Engineer: The target is a DUF4296 domain-containing protein from Cytophagales: MRTIKWAVMLIFLSCNENSKPPKDILGREKMAEILADIHMAESRVSKMNLRSMDSSVVVFSKLQQDIWAKYEVDSSLYNKSYSYYASNPEAMNSLYEIVTQKLEKTDTTSVKQ

The starting design is an 84-residue minibinder: MSKEEEAIRLMEELRDAFIFVKPSLARTLEYMIEFVRAGEPVRENISYFKFVVRIEDVRGAQPLVRRLIRALEELAEEQEEEAQ

Computed backbone of the complex, before any changes:
Amino acid sequence: MRTIKWAVMLIFLSCNENSKPPKDILGREKMAEILADIHMAESRVSKMNLRSMDSSVVVFSKLQQDIWAKYEVDSSLYNKSYSYYASNPEAMNSLYEIVTQKLEKTDTTSVKQ
Amino acid sequence: MSKEEEAIRLMEELRDAFIFVKPSLARTLEYMIEFVRAGEPVRENISYFKFVVRIEDVRGAQPLVRRLIRALEELAEEQEEEAQ
């Protein structure tokens, strides 16, 4: 009876360590959520049809700050994570598959309203 | 003009057209330019670029986007042949 408990604990510990992402890098799911929100913010600014580039930059900057607050990240962590994914195109490709799915789901919800 | 030089010129043109209105697309292109300059394999970059342009409204730049994808695909084929 006691030996079974030890074996189960060891198996779980091994699985957890093998699945961890690189340290100080946002995980794929959270990064995809942030990227989807960034793309939506870009779309919102584009639809405002602002007359100057300066106005568009200011509005997007405010929306991006809201995204940082929502996910409790700063620009340093986001940019470091972006560089990791962009330097590993297979990982970036997999990431953007998730981003696309999230944006398609949001677009469908928007149509119902 | 080499295939690398052609791809870089097209990417720079597209980046400059979108830097202020589609920062995510422009950033994608900046990283791809660096991959091409470094002689790194570009096949996976083509795949995620296609995701990005599907997300973004590039309607006014569709001919440039298609020309770029073709140039990158030709470069990828050349790189893959050289690796054999």

Analyst: All structures and binding outcomes here are computed, and none has been measured in an experiment.

Engineer: Does the binder variant N45F+R54I outperform the starting design?

Analyst: No, it is predicted to underperform badly. Binder N45, on helix 3, rests against target P89, while R54 only grazes target T100 and E104. The variant cannot be placed reliably, so its contacts are unknown. A phenyl ring may crowd P89, but either swap could be responsible. The starting design remains the running best.

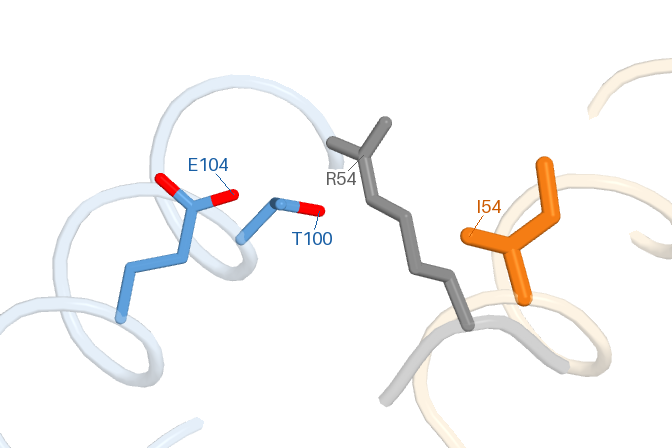
R54I is shown near target T100 and E104, with the old side chain gray, the new one orange and target residues blue. The close-ups each come from a single predicted structure, whose polar contacts are dashed; the description keeps to bonds found in a majority of the models.

Engineer: Rank V21I+Y31F against the running best: which is expected to bind more strongly?

Analyst: Neither; they look equivalent, so the swaps are left behind. On binder helix 2, F31 keeps the tyrosine's packing against target Y82, S83 and A86 but loses its hydrogen bond to S83, suggesting the hydroxyl is dispensable. Binder I21 gives up a faint contact with target M53.

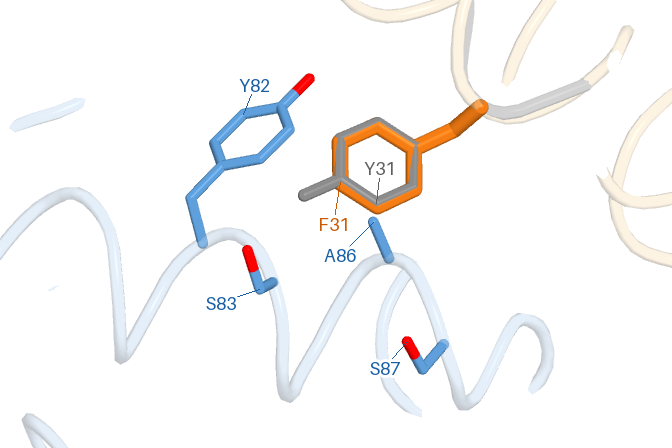
Y31F is shown with target Y82, S83, A86 and S87.

Engineer: How does E44Y+Y48M look for binding?

Analyst: Poor; predicted binding deteriorates sharply. Binder E44 lies against target P89 and E90 and hydrogen-bonds to N93, while binder Y48 covers target P89, M92 and N93. The variant has no dependable placement. Losing the bond or the broad ring could unseat helix 3, but this round cannot separate the two.

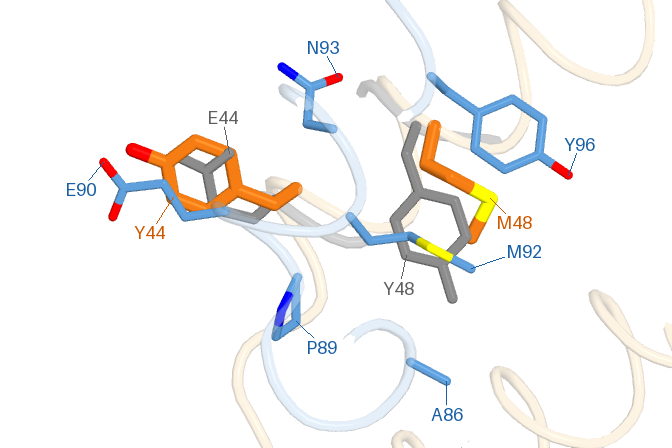
E44Y+Y48M is shown with target P89, E90, M92 and N93.

Engineer: Would you keep N45I+E56H or drop it?

Analyst: Drop it; modelled binding suffers greatly. Binder N45 originally meets target P89, and loop residue E56 hydrogen-bonds to target H39. Histidine would remove a negative charge near target E42, yet no trustworthy complex emerges. Both variants at binder 45 fare badly, though each carries a second swap.

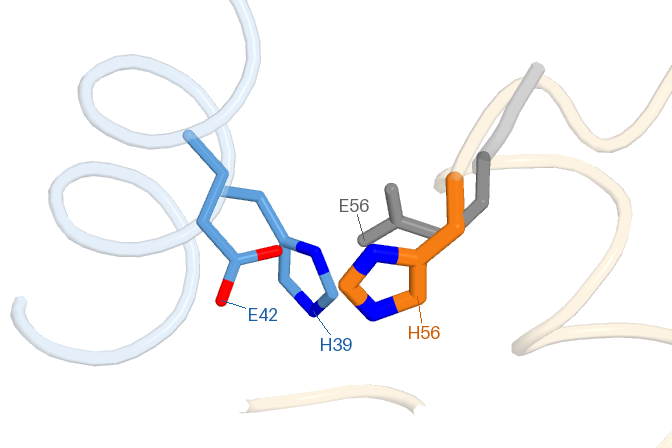
E56H is shown with target H39 and E42, the variant laid onto the earlier design's pose.

Engineer: Is binding gained or reduced with F20E+K22E?

Analyst: Greatly reduced, in the prediction. Binder F20, on helix 1, leans on target M53, and loop residue K22 brushes target E42. The new contacts are uncertain, but one carboxylate beside a hydrophobic methionine and another near a glutamate are both plausible penalties.

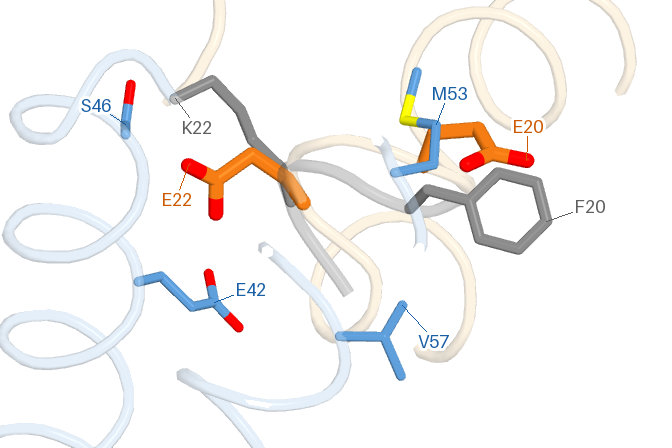
F20E+K22E is shown with target E42, S46, M53 and V57, the variant laid onto the earlier design's pose.

Engineer: Consider F20I+E56P. Does it raise, lower or preserve binding?

Analyst: It lowers predicted binding. Binder I20 still meets target M53, but P56 loses the hydrogen bond and packing with target H39 and merely skims D107. Other contacts shift: binder T28 gains target M92, while binder Y31 and N45 lose target Y82 and P89, respectively. Proline may reshape the loop, although its effect isn't isolated.

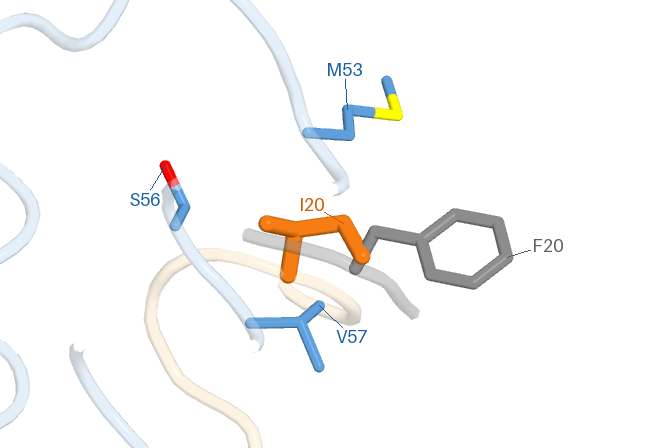
F20I is shown with target M53, S56 and V57.

Engineer: Does S24T+S47K outperform the running best?

Analyst: Yes, it is predicted to, and it becomes the running best. Binder T24, on helix 2, retains serine's hydrogen bonds to target E42 and adds packing against H39. Binder 47 hardly reaches target N93 before or after, though binder E44 gains a backbone hydrogen bond there. Threonine's extra methyl may improve the fit, but the credit belongs to the pair.

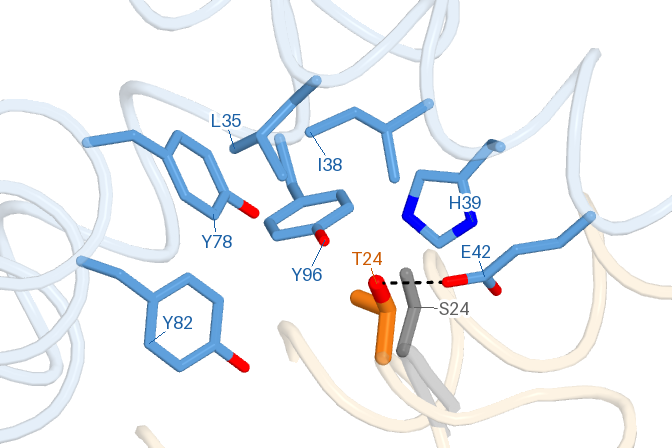
S24T is shown with target residues including H39, E42 and Y82.

Engineer: Which should bind more strongly, F35L+V52I or the running best?

Analyst: The running best, as modelled. Binder F35 covers target S87 and P89, whereas L35 makes no lasting contact, and neighbouring Y31 loses target Y82 and S83. Binder I52 meets target Y96 as valine does. The lost contacts suggest that the ring at 35 helps seat helix 2.

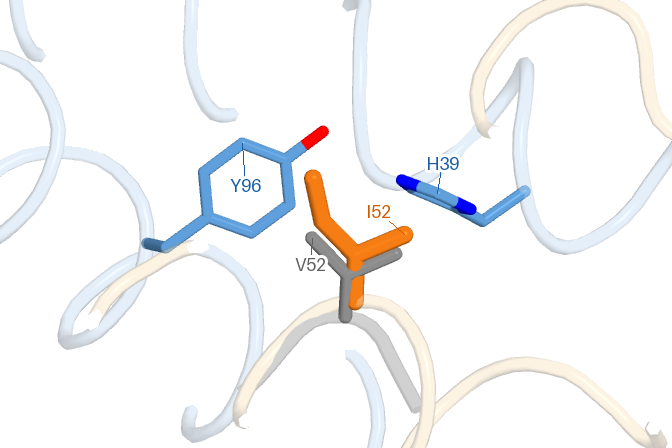
V52I is shown with target H39 and Y96.

Engineer: How does T24V+I55A look?

Analyst: Very poor; computed binding falls steeply. Binder V24 fits against target H39 and E42 and keeps the backbone hydrogen bond, but has no hydroxyl to bond with E42. Binder I55 spans target H39, Y96 and L103, while alanine reaches only H39. Both the polar and the hydrophobic loss may matter.

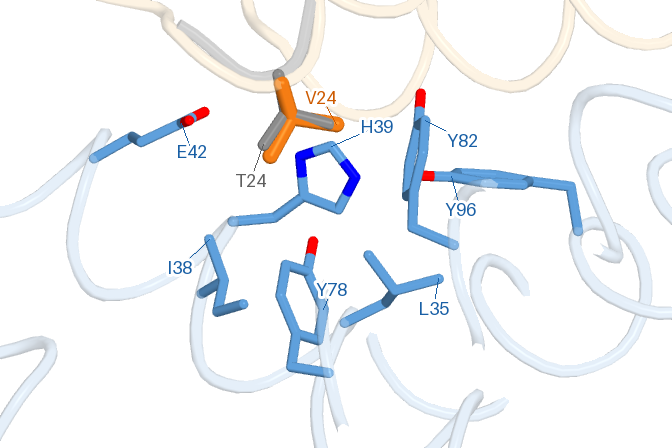
T24V is shown with target residues including H39, E42 and Y96.

Engineer: Would you keep L25N+E56D or drop it?

Analyst: Drop it; predicted binding suffers. The shorter binder D56 still hydrogen-bonds to target H39 but loses its packing there, as does binder T24, which gains contact with target Y82. Binder L25 has no stable target partner, and N25 just grazes target H39. A polar residue at 25 might also disturb the binder's own fold.

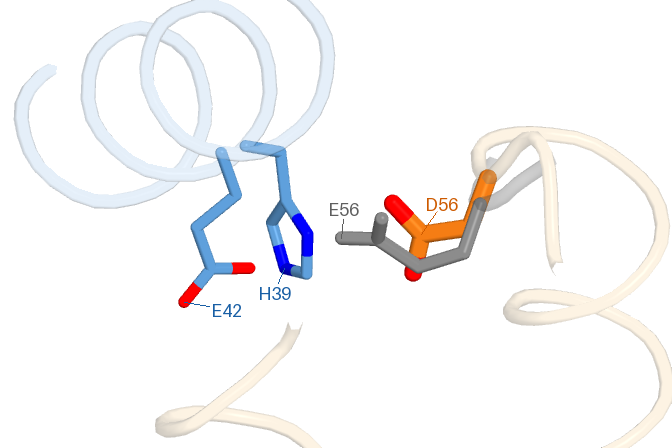
E56D is shown with target H39 and E42.

Engineer: Is binding gained or reduced with K22L+F51L?

Analyst: Gained, by prediction, so both swaps join the running best. Binder L51 lies against target Y96 and E97 as phenylalanine does, and binder 22 still only brushes target E42. Binder T28 gains a backbone hydrogen bond to target Y82. The binder may settle better, but the swapped residues' own contacts don't explain the gain.

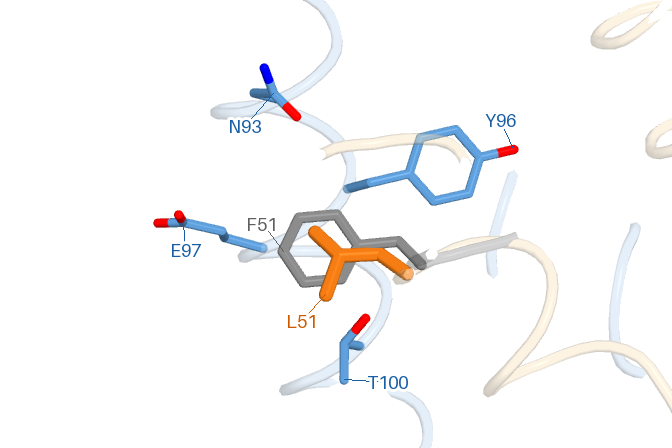
F51L is shown with target N93, Y96, E97 and T100.

Engineer: Consider Y31M+E56S. Does it raise, lower or preserve binding?

Analyst: It preserves modelled binding, and the running best stands. Binder M31 keeps target A86 but loses Y82 and S83, while binder S56 loses the hydrogen bond to target H39. New contacts may compensate: binder R27 bonds to target S83, and binder L51 and I55 reach target T100.

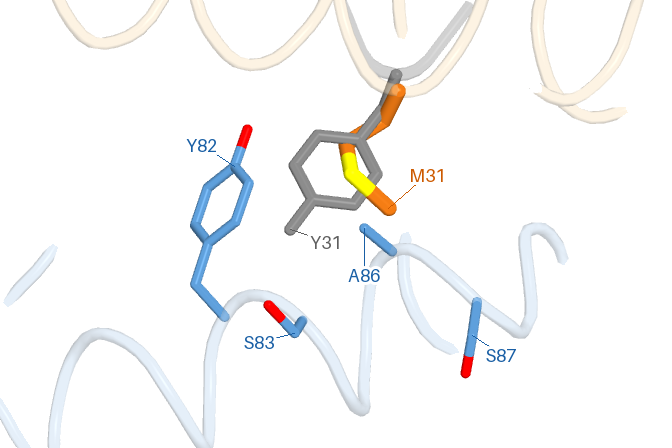
Y31M is shown with target Y82, S83, A86 and S87.

Engineer: Does M11L+Y31M outperform the running best?

Analyst: No, it is expected to underperform. Binder M31 again holds only target A86, this time with no gains elsewhere. Binder 11 has no persistent target contact in either form. The missing ring may go uncompensated here, or L11 may alter the binder internally.

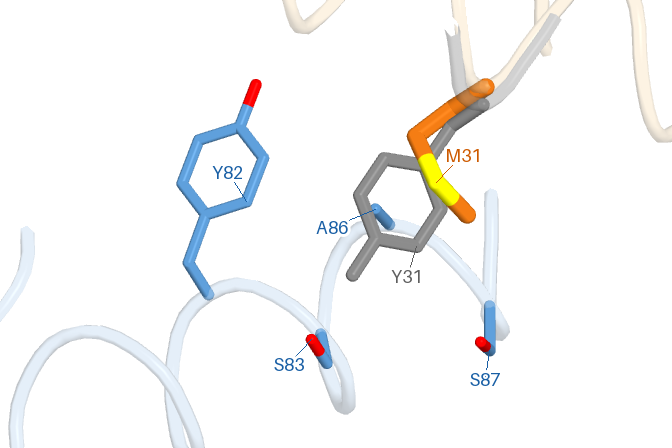
Y31M is shown beside target Y82, S83, A86 and S87.

Engineer: Rank M11L+Y48W against the running best.

Analyst: The running best is predicted to bind more strongly. Binder W48 keeps target M92 but trades packing at P89 and N93 for A86 and Y96. Binder F20 also loses target V57, and binder R27 loosens from target N79. The larger ring may displace the binder, but M11L, still without a target partner, appears in this loss and the previous one.

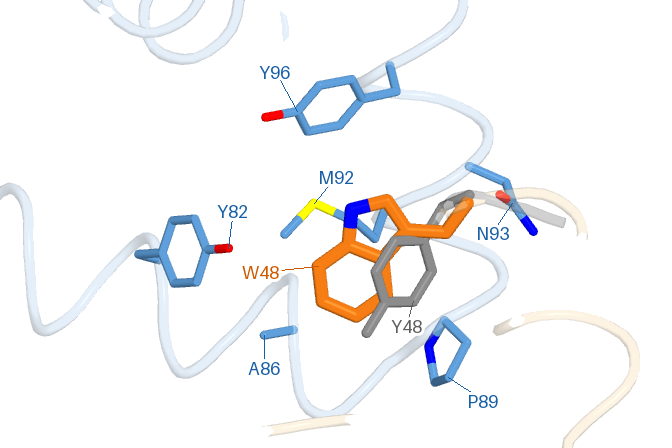
Y48W is shown with target A86, P89, M92, N93 and Y96.

Engineer: How does L22G+E44R look for binding?

Analyst: Unremarkable, with predicted binding unchanged. Binder R44 turns a like-charge pairing with target E90 into a salt bridge, and binder K47 forms another with target E97. However, R44 gives up target P89 and a hydrogen bond to N93, and packing at target V57, F60 and N79 disappears. Binder G22 remains marginal to target E42. Gains and losses may cancel, and neither swap is kept.

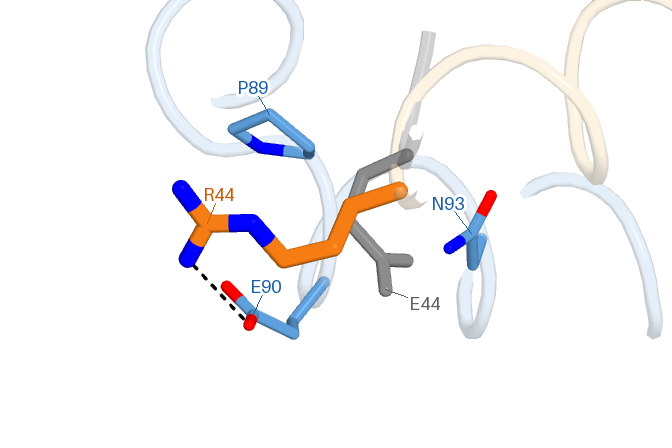
E44R is shown with target P89, E90 and N93.

Engineer: Would you keep F20W+D57Q or drop it?

Analyst: Either way; computed binding doesn't shift, so the running best stays. Binder W20 covers target M53 and V57 just as phenylalanine does, and binder Q57 loses a slight touch with target S46. Binder Y48 gains target Y96 without evident benefit.

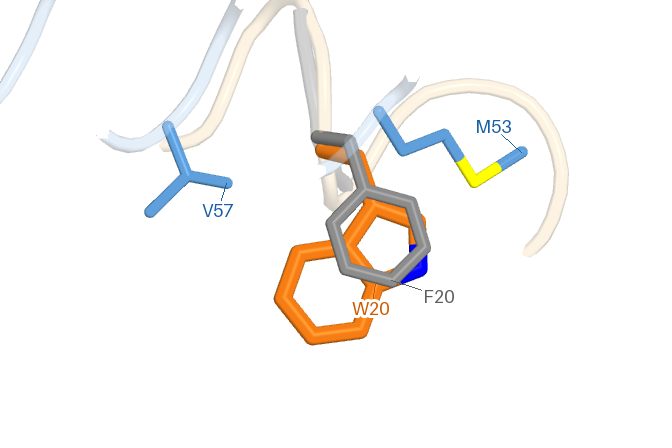
F20W is shown with target M53 and V57.

Engineer: Is binding gained or reduced with R27L+K47T?

Analyst: Neither; the prediction is about the same, and the pair isn't adopted. Binder L27 stays against target Y82 but loses arginine's hydrogen bonds and packing with N79. Binder T47 sits more snugly against target N93 than lysine does. Either the N79 bonds contribute little or the new packing offsets them.

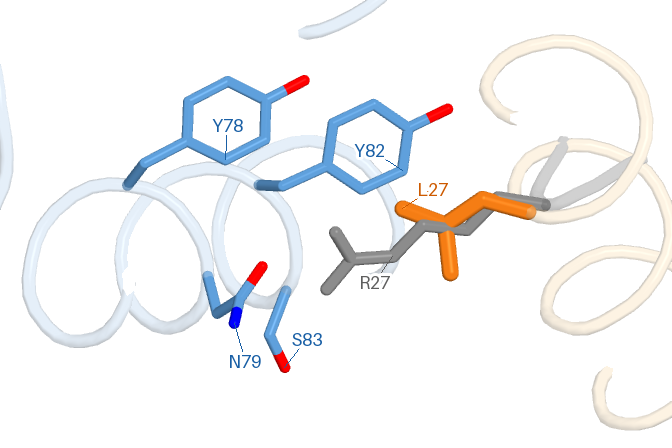
R27L is shown with target Y78, N79, Y82 and S83.

Engineer: Consider F20H+D57E. Does it raise, lower or preserve binding?

Analyst: It preserves predicted binding, leaving the running best in place. Binder H20 keeps target M53 but loses V57, while binder E57 exchanges a faint contact with target S46 for a salt bridge to the target's K47. That bridge may balance the more polar ring's reduced packing.

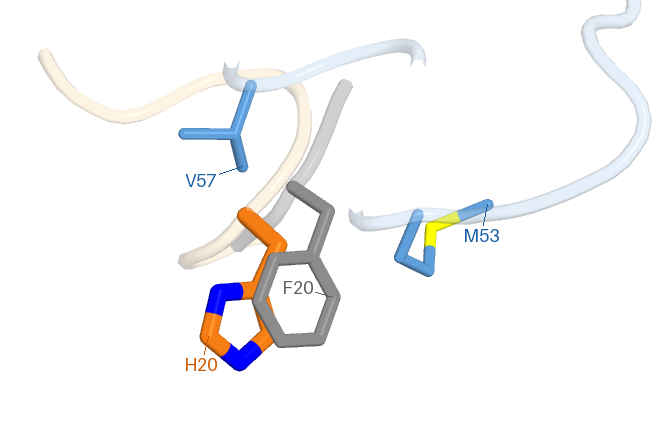
F20H is shown with target M53 and V57.

Engineer: Does Y31W+A38K outperform the running best?

Analyst: No, they are predicted to perform alike, so nothing carries forward. Binder W31 keeps packing against target S83 and A86 and adds S87, but loses Y82 and the S83 hydrogen bond. Binder T28 loses its backbone bond to target Y82, and binder K38 lacks alanine's glancing contact with target K5. This patch seems to accept different aromatic rings.

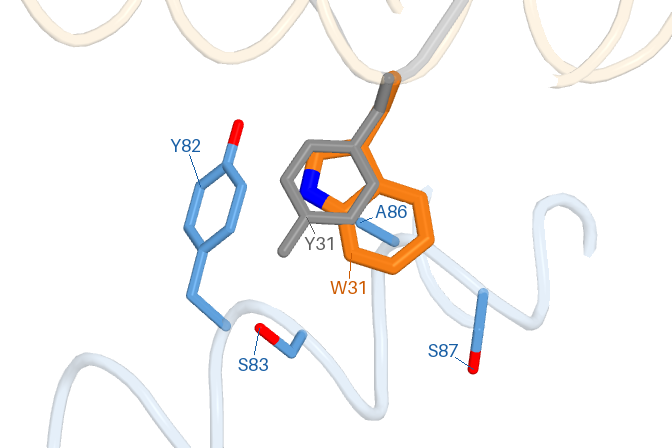
Y31W is shown with target Y82, S83, A86 and S87.

Engineer: Which design is best overall?

Analyst: The one carrying S24T+S47K and K22L+F51L. Its interface is confidently modelled, and it is predicted to bind better than the start: MSKEEEAIRLMEELRDAFIFVLPTLARTLEYMIEFVRAGEPVRENIKYFKLVVRIEDVRGAQPLVRRLIRALEELAEEQEEEAQ

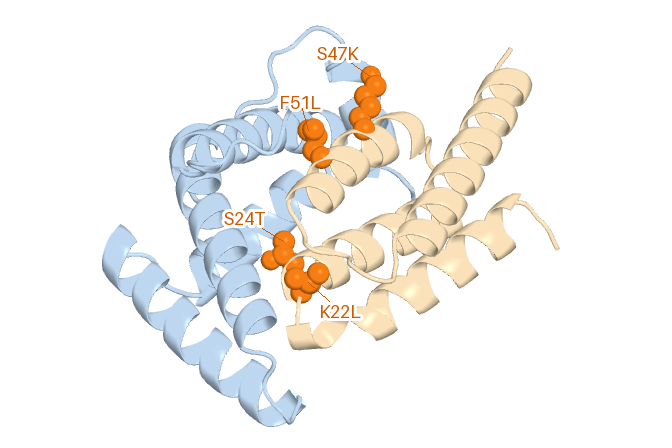
The whole final complex is shown with the target pale blue, the binder pale orange and side chains that differ from the start as orange spheres.

Engineer: What does this target want from a binder?

Analyst: Every swap comes paired, so single-position preferences are inferences. At target H39 and E42, the predictions favor a small hydroxyl-bearing residue at binder 24, preferably threonine. Binder E56 also holds H39, although serine is tolerated there in one pairing.

Along target Y82 to N93, they favor aromatic packing from binder Y31, F35 and Y48, with N45 beside target P89. Binder 31 also accepts phenylalanine or tryptophan, while methionine gives mixed results. Around target Y96 and L103, they favor aliphatic side chains such as binder L51, V52 and I55. At target M53 and V57, several rings serve at binder 20. Binder 27, 44 and 57 have some latitude, and added salt bridges bring no net predicted gain.

The predictions argue against acidic residues at binder 20 and 22, hydrophobic replacements at 45, methionine or tryptophan at 48, and proline or aspartate at 56. They also disfavor the variants that remove the hydroxyl at 24, the ring at 35 or the hydrophobic reach at 55.